The target was a nucleotidyltransferase from Xanthomonas, or possibly one domain of it: MSLEVTSHRSAIRRLVASHGATNPRLVGAGSPNVDASILVDLKPGTSDADMTRLHAELEELLRGRIDLLTPRDVPARQRATLLQGVQVI

The starting binder was an antibody Fv: VH: QVQLVQSGAEVKKPGASVKVSCKASGYTFDGRIMHWVRQAPGQGLEWMGRINRSGNVTKYAPRLQDRVTMTRDTSTSTVYMELSSLRSEDTAVYYCARNDDKVDSIDYWGQGTTVTVSS VL: DVVMTQSPLSLPVTLGQPASISCKSSQSLVDRKGYSNLNWFQQRPGQSPRRLIYEASKRASGVPDRFSGSGSGTDFTLKISRVEAEDVGVYYCMQVVHFPHTFGQGTRLEIK

Backbone model:
Amino acid sequence: MSLEVTSHRSAIRRLVASHGATNPRLVGAGSPNVDASILVDLKPGTSDADMTRLHAELEELLRGRIDLLTPRDVPARQRATLLQGVQVI
Amino acid sequence: QVQLVQSGAEVKKPGASVKVSCKASGYTFDGRIMHWVRQAPGQGLEWMGRINRSGNVTKYAPRLQDRVTMTRDTSTSTVYMELSSLRSEDTAVYYCARNDDKVDSIDYWGQGTTVTVSS
Amino acid sequence: DVVMTQSPLSLPVTLGQPASISCKSSQSLVDRKGYSNLNWFQQRPGQSPRRLIYEASKRASGVPDRFSGSGSGTDFTLKISRVEAEDVGVYYCMQVVHFPHTFGQGTRLEIK
């Protein structure tokens, strides 16, 4: 099973938009415990339930384990490093 | 045969800290968000927080966020919850709990760890 | 915080009779996909909670079909069609839409 974000760019963007998020980005410094980390911005009113569903659908699409993050999920001291390494999807 | 096995009961004095462990088996440990929920004697359930798959993102209930720390060790398939500056009202059973992979819902609970805070 | 209000808090039931538990949320639990994200848990005496219902009406695996959930938005109901002795315990609703996640106060079901 392989995880190819670049081959699924359009599908990722559609899923992200349909769940009330925007601007999907691949984090360059991924965790060894997941196959990829994807960072999104939330639109106002997007709930935790929306994000859990998006996460599940992204894992199904990509056939792998991911972290789904927002900037607020990252401690402030790590946020600058994380944001410097992102690749826009 | 999902199993979440928690560490044993603790007796603490006010002002101390407690660290409760929850060891997972029967599924891929890194595949799930993990929650902690507590229950004071004779009382209802209180959500304390959760930790993401990799352990690098936590969300804590605002009432507890200054005193609670959750961590994850994938090499031992274990999550931890540490509560500092203990008070008598922290006396409770503490549960770890696994989130479903398809829906936002707790689908399995550990057996619970009793923490007693008394002077 | 979103307040989850259960009623009744104590529910004595004759064995074999139906039981009904209400849960009301201070805010809507409908997500962008239209699902109502309310969960029901059962806690038998001396045991950990177990999941009964998710997404307001979907029965978890291994849960007997005498348990059913209904409702949407802010008003939800858990029903047991015929109460059995093993159903004694405390029942909790839980919302997972709003931060922080919150539980109802619990409904203690007893056989009278």

The site centred on the target helix bearing Asp48, Asp50 and Arg53, which faced mainly the VL loops, while CDR-H2 reached Asp48 and extended to Asn33, Glu59, Asp67 and Asp73. Numbering is sequential along each chain, and residues not marked VH or VL belong to the target. All structures and outcomes were computed, not measured, and real binding may differ.

In round 1, VL K33G with VL F99L greatly increased predicted affinity, and this variant became the incumbent. VL Gly33 gave up the lysine's contacts with His19 and Arg53, whereas VL Leu99 settled against Asp48, which the phenylalanine had only grazed. Removing a positive charge near Arg53 may have helped, but neither swap was tested alone.

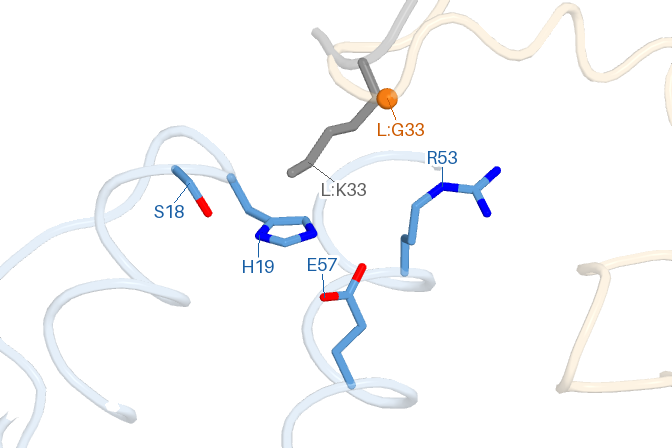
VL K33G is shown with the old side chain in gray, the new residue in orange, and target Ser18, His19, Arg53 and Glu57 in blue. The close-ups each come from a single predicted structure, whose polar contacts are dashed; the text follows the consensus of the predictions, so the two can differ.

With the incumbent as the baseline, VH V57D plus VL R32Y sharply lowered modelled affinity in round 2. VH Val57 had rested on Asp73, and VL Arg32 had formed a salt bridge with Asp50. The variant could not be placed reliably, so repulsion from Asp73 and loss of that bridge were only plausible causes.

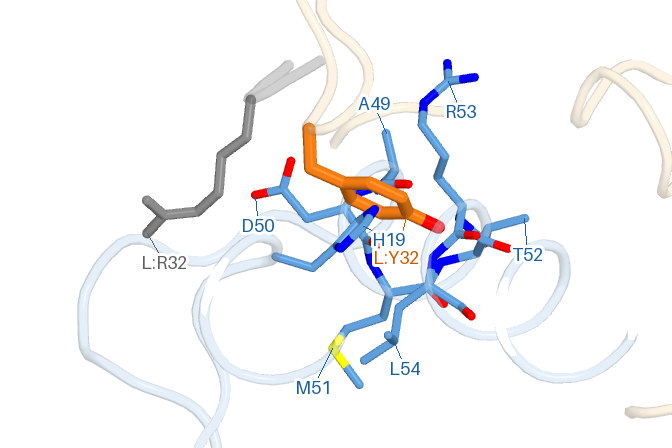
VL R32Y is overlaid on the incumbent's pose near target His19, Asp50 and Arg53.

For the VH D30T variant of round 3, the computed strength of binding persisted. The aspartate's salt bridge and backbone hydrogen bond to Arg65 gave way to threonine packing against Asn33. The bridge appeared dispensable, but the swap was not kept.

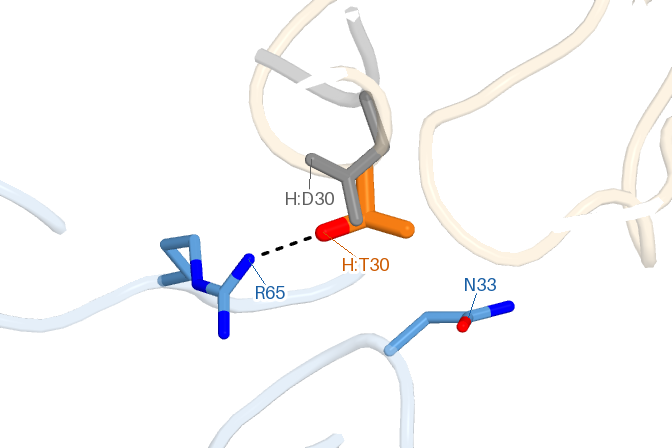
VH D30T is shown beside target Asn33 and Arg65.

Round 4 flagged VL R32K with VL S36N as tighter than the incumbent in the prediction, and both were carried forward. VL Lys32 preserved the arginine's bridge to Asp50 and its packing against His19 and Gly20, while hydrogen bonding to the Gly45 backbone instead of Thr46. VL position 36 made no stable contact before or after, and the gain could not be assigned to either swap.

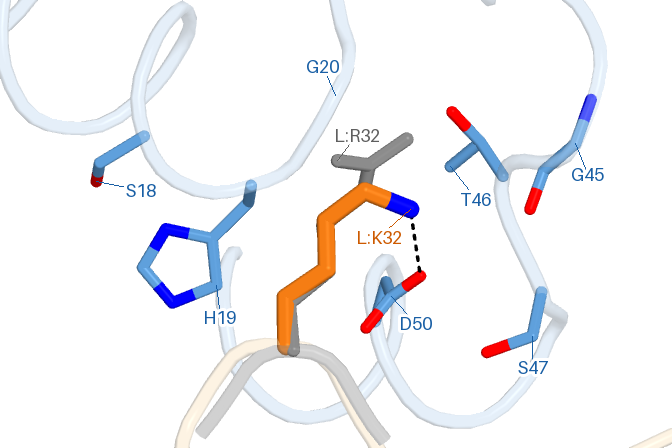
VL R32K is shown among target His19, Gly20, Gly45, Thr46 and Asp50.

In round 5, the VH N99Q swap in CDR-H3 greatly increased expected affinity and entered the incumbent. The asparagine had no lasting target contact, and the longer glutamine merely brushed Thr52. The benefit may have arisen indirectly in CDR-H2, where VH Arg53 gained backbone hydrogen bonds to Asn33 and Asp67, and VH Asn52 replaced VH Asn56 as a partner of Asp67.

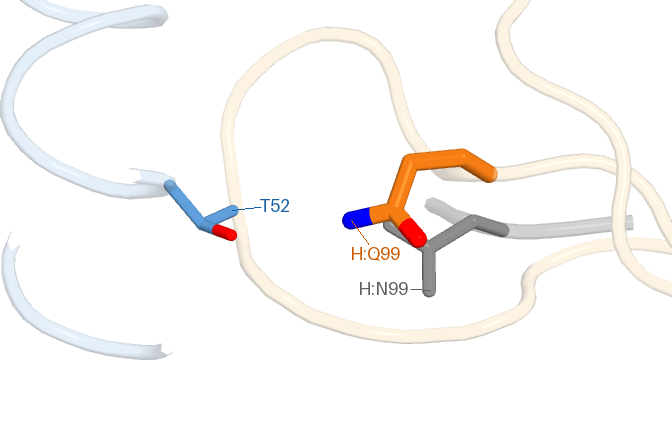
VH N99Q is shown next to target Thr52.

Relative to this incumbent, VH D104F with VL N37R lowered predicted affinity in round 6. VH Phe104 extended the aspartate's packing from Thr52 to Asp48 and Ala49. However, VL Arg37 put a positive charge beside Arg53, where the asparagine had made a hydrogen bond, and the bridge from VL Glu55 to Arg53 disappeared. Repulsion may have outweighed the added packing.

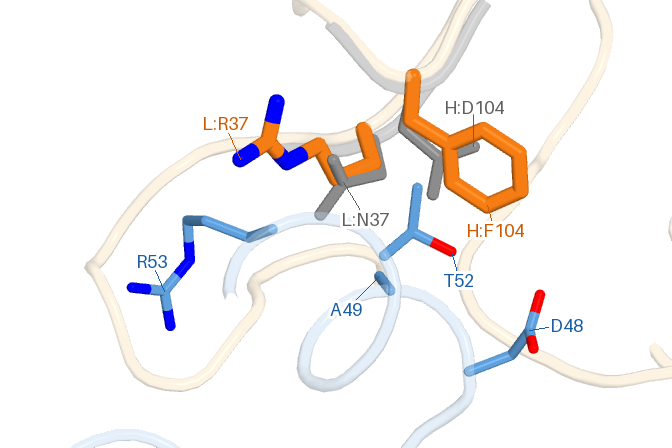
VH D104F and VL N37R are shown with target Asp48, Ala49, Thr52 and Arg53.

For round 7, which paired VH R53K with VL Y35F, the modelled strength of binding shrank. VH Lys53 still bridged to Glu59 but lacked the arginine's packing against Val34 and Arg65 and its backbone bonds to Asn33 and Asp67. VL Phe35 lay against Arg53 as the tyrosine had, suggesting that the cost lay in VH, where charge alone did not seem to suffice.

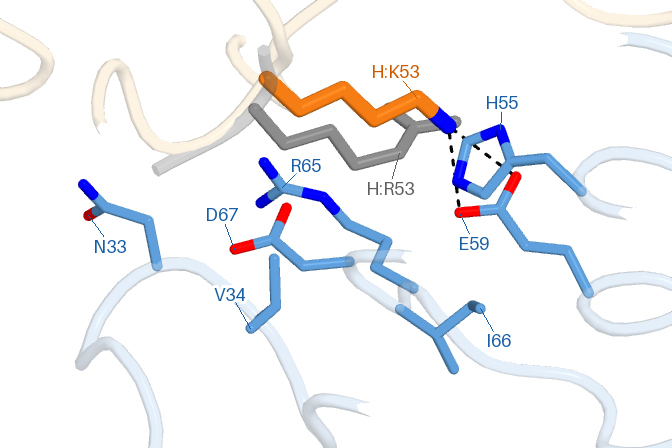
VH R53K is shown among target Asn33, Val34, Glu59, Arg65 and Asp67.

Round 8 flagged VL K32S with VL N37L, which were predicted to bind far more loosely than the incumbent. VL Ser32 hydrogen bonded to Asp50 but lost the salt bridge and the reach to His19, Gly20 and Gly45. The nonpolar VL Leu37 could not replace the asparagine's bond to Arg53. CDR-H2 also lost hydrogen bonds to Asp67.

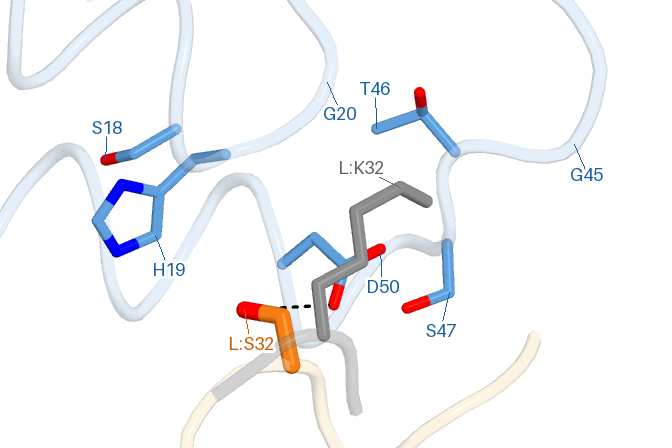
VL K32S is shown with target His19, Gly20, Gly45 and Asp50.

In round 9, VH D101P with VL V97N decreased computed affinity. VL Asn97 retained the valine's backbone bonds to Asp48 and Ala49, and VH position 101 remained marginal, near Ala56. VH Arg53 and VH Ser54 lost backbone bonds to Asp67, but contacts at the swapped sites did not explain the decline.

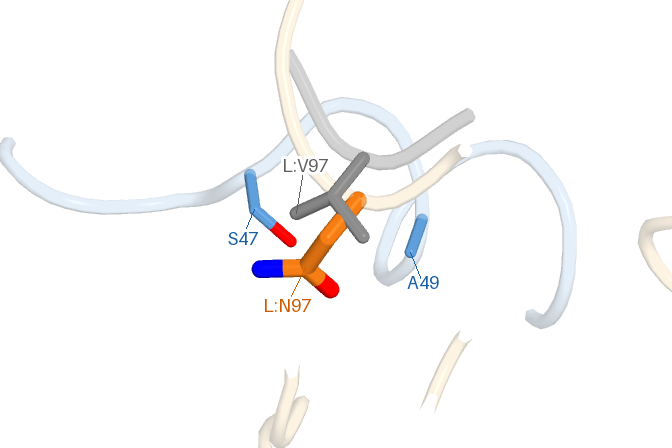
VL V97N is shown beside target Ser47 and Ala49.

Against the incumbent, VH R53H with VL Y35F lowered expected affinity in round 10. VH His53 touched Arg65 and bonded to the Ile66 backbone but, being shorter and mostly uncharged, formed no bridge to Glu59. VL Phe35 again kept its contact with Arg53, although VL Asn37 lost its hydrogen bond there.

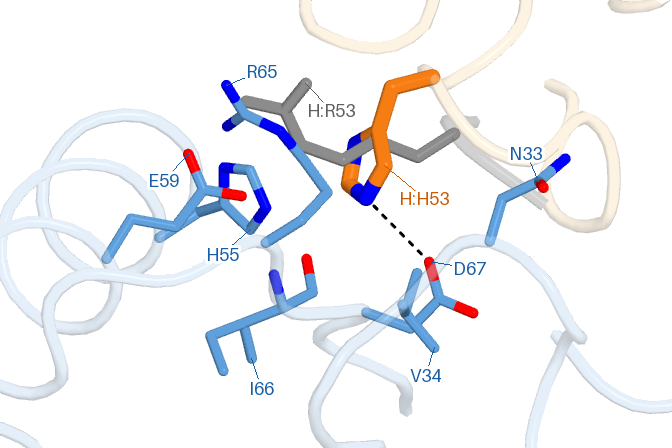
VH R53H is shown among target Glu59, Arg65, Ile66 and Asp67.

For the VH S54T and VL N37E variant of round 11, the predicted strength of binding shrank greatly. VH Thr54 kept the serine's side-chain bond to Asp67 but not its backbone bond, and the adjacent VH Arg53 lost its own backbone bonds. VL Glu37 formed a salt bridge with Arg53, yet gave up the asparagine's packing against Ala49.

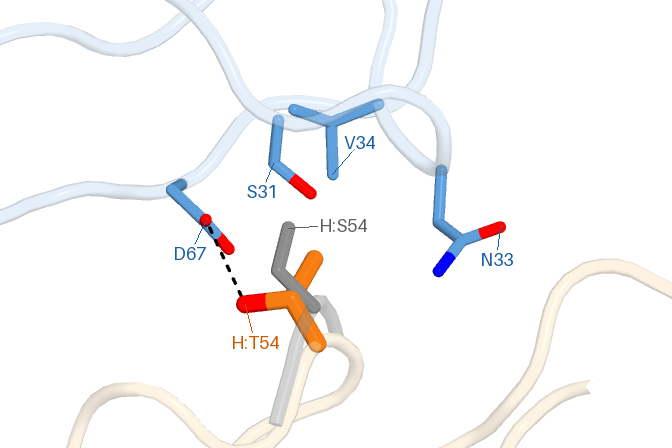
VH S54T is shown with target Ser31, Asn33, Val34 and Asp67.

Round 12 flagged VH R50Y as far looser than the incumbent in the prediction. VH Arg50 had formed a salt bridge with Asp48, which a neutral tyrosine cannot do. No dependable binding geometry emerged, so the lost charge could not be distinguished from a poor fit of the ring.

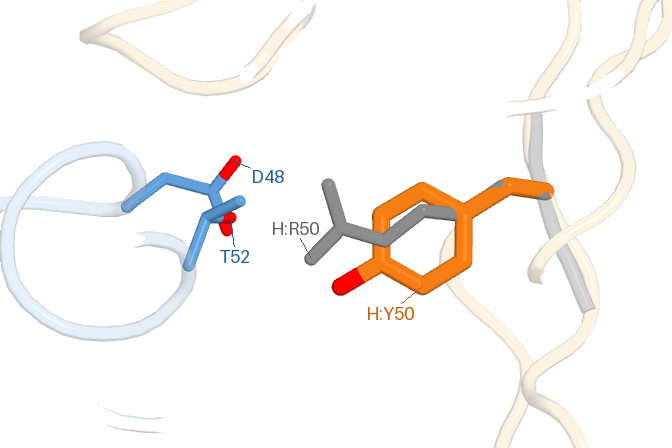
VH R50Y is overlaid on the incumbent's pose near target Asp48 and Thr52.

In round 13, VH D101N did not appreciably alter modelled affinity, and the incumbent stood. Aspartate and asparagine both only skimmed Ala56 and Glu59, so charge at this edge of the interface seemed to matter little.

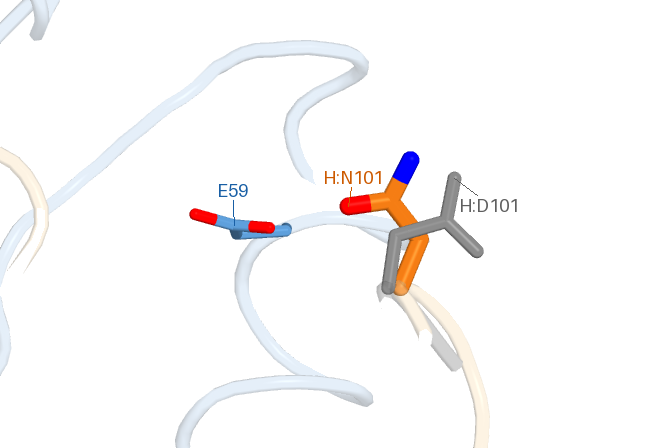
VH D101N is shown next to target Glu59.

With the incumbent as the baseline, VH R50P plus VL K32Q steeply lowered predicted affinity in round 14. The swaps removed the positive charges that had paired with Asp48 and Asp50, respectively, and proline may also have distorted the start of CDR-H2. The variant's placement was too uncertain to reveal new contacts.

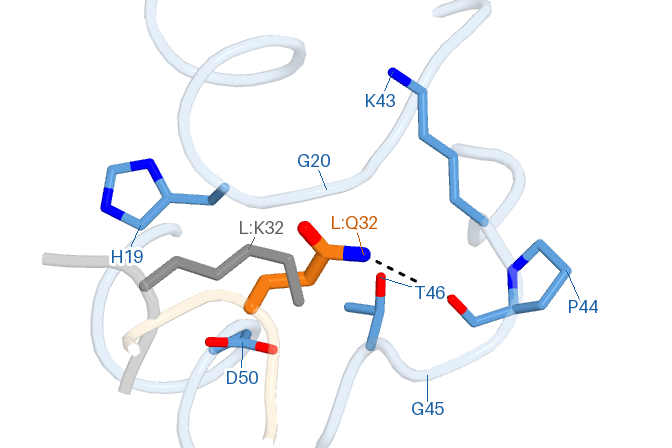
VL K32Q is shown among target His19, Gly20, Gly45 and Asp50.

For VH S54T alone, in round 15, the computed strength of binding shrank. Threonine added packing against Ser31, Val34 and Asp67, but VH Asn52 and the backbone at VH positions 53 and 54 lost their bonds to Asp67, as though the extra methyl group crowded the loop. The larger decline in round 11 implied that VL N37E had carried a further cost despite its salt bridge.

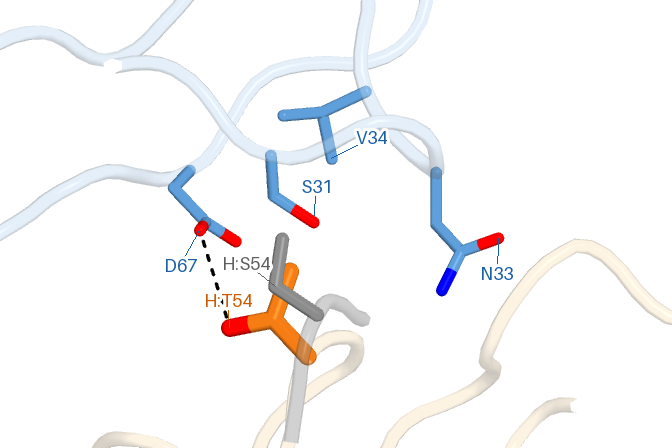
VH S54T is shown beside target Ser31, Asn33, Val34 and Asp67.

Round 16 flagged VH F29Q with VL Y35Q as probably indistinguishable from the incumbent in predicted affinity, and neither was kept. VH Gln29 touched Asn33 more lightly than the phenylalanine had, while VL Gln35 still lay against Arg53. Neither aromatic ring appeared essential.

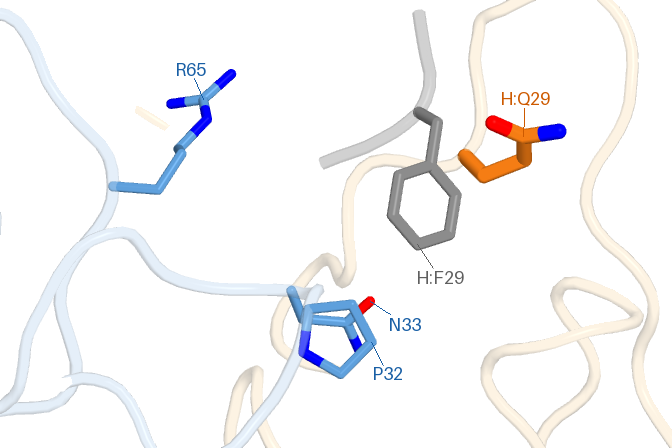
VH F29Q is shown with target Pro32, Asn33 and Arg65.

In round 17, VL Y35W left expected affinity essentially unaltered and was not adopted. Tryptophan leaned on Arg53 just as tyrosine had. This tolerance pointed to VH position 53 as the likelier source of the losses in rounds 7 and 10, although VL Y35F was never isolated.

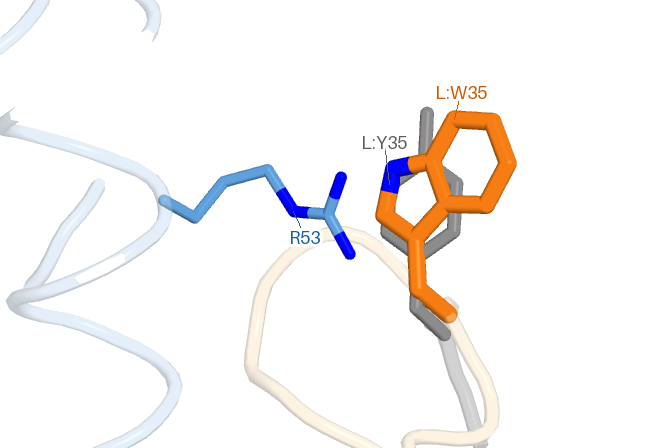
VL Y35W is shown against target Arg53.

The best design overall was that of round 5, which carried VH N99Q and VL R32K, K33G, S36N and F99L and was predicted to bind far more tightly than the start: VH: QVQLVQSGAEVKKPGASVKVSCKASGYTFDGRIMHWVRQAPGQGLEWMGRINRSGNVTKYAPRLQDRVTMTRDTSTSTVYMELSSLRSEDTAVYYCARQDDKVDSIDYWGQGTTVTVSS VL: DVVMTQSPLSLPVTLGQPASISCKSSQSLVDKGGYNNLNWFQQRPGQSPRRLIYEASKRASGVPDRFSGSGSGTDFTLKISRVEAEDVGVYYCMQVVHLPHTFGQGTRLEIK

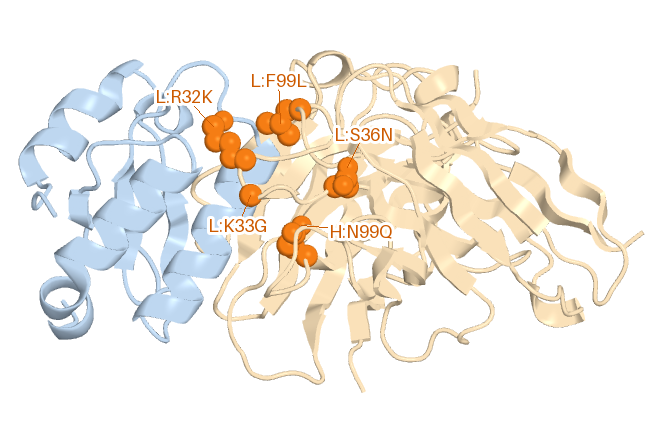
The final complex is shown with the target in pale blue, the binder in pale orange, and side chains that differ from the start as orange spheres.

Taken together, the predictions favored long, positive side chains facing the acidic start of the target helix, with VH Arg50 at Asp48 and VL Lys32 at Asp50. CDR-L3 held the same stretch through the VL Val97 backbone, VL Leu99 and VL His101. Target Arg53 was met by acidic VL Asp31 and VL Glu55 and the small amide of VL Asn37, with glycine nearby at VL position 33. Around Glu59 and Asp67, the favored arrangement was arginine at VH position 53 between the small, polar VH Asn52 and VH Ser54, apparently supported by VH Gln99, while VH Val57 and VH Lys59 covered Asp73.

VH positions 29 and 30 and VL position 35 appeared permissive, and VH position 101 accepted asparagine. The predictions disfavored a ring in place of VH Arg50 and branching at VH Ser54. On the less direct evidence of paired swaps, they also argued against neutralizing VL Lys32, shortening VH Arg53, placing an acid beside Asp73, or replacing VL Asn37 with a charged or hydrophobic residue.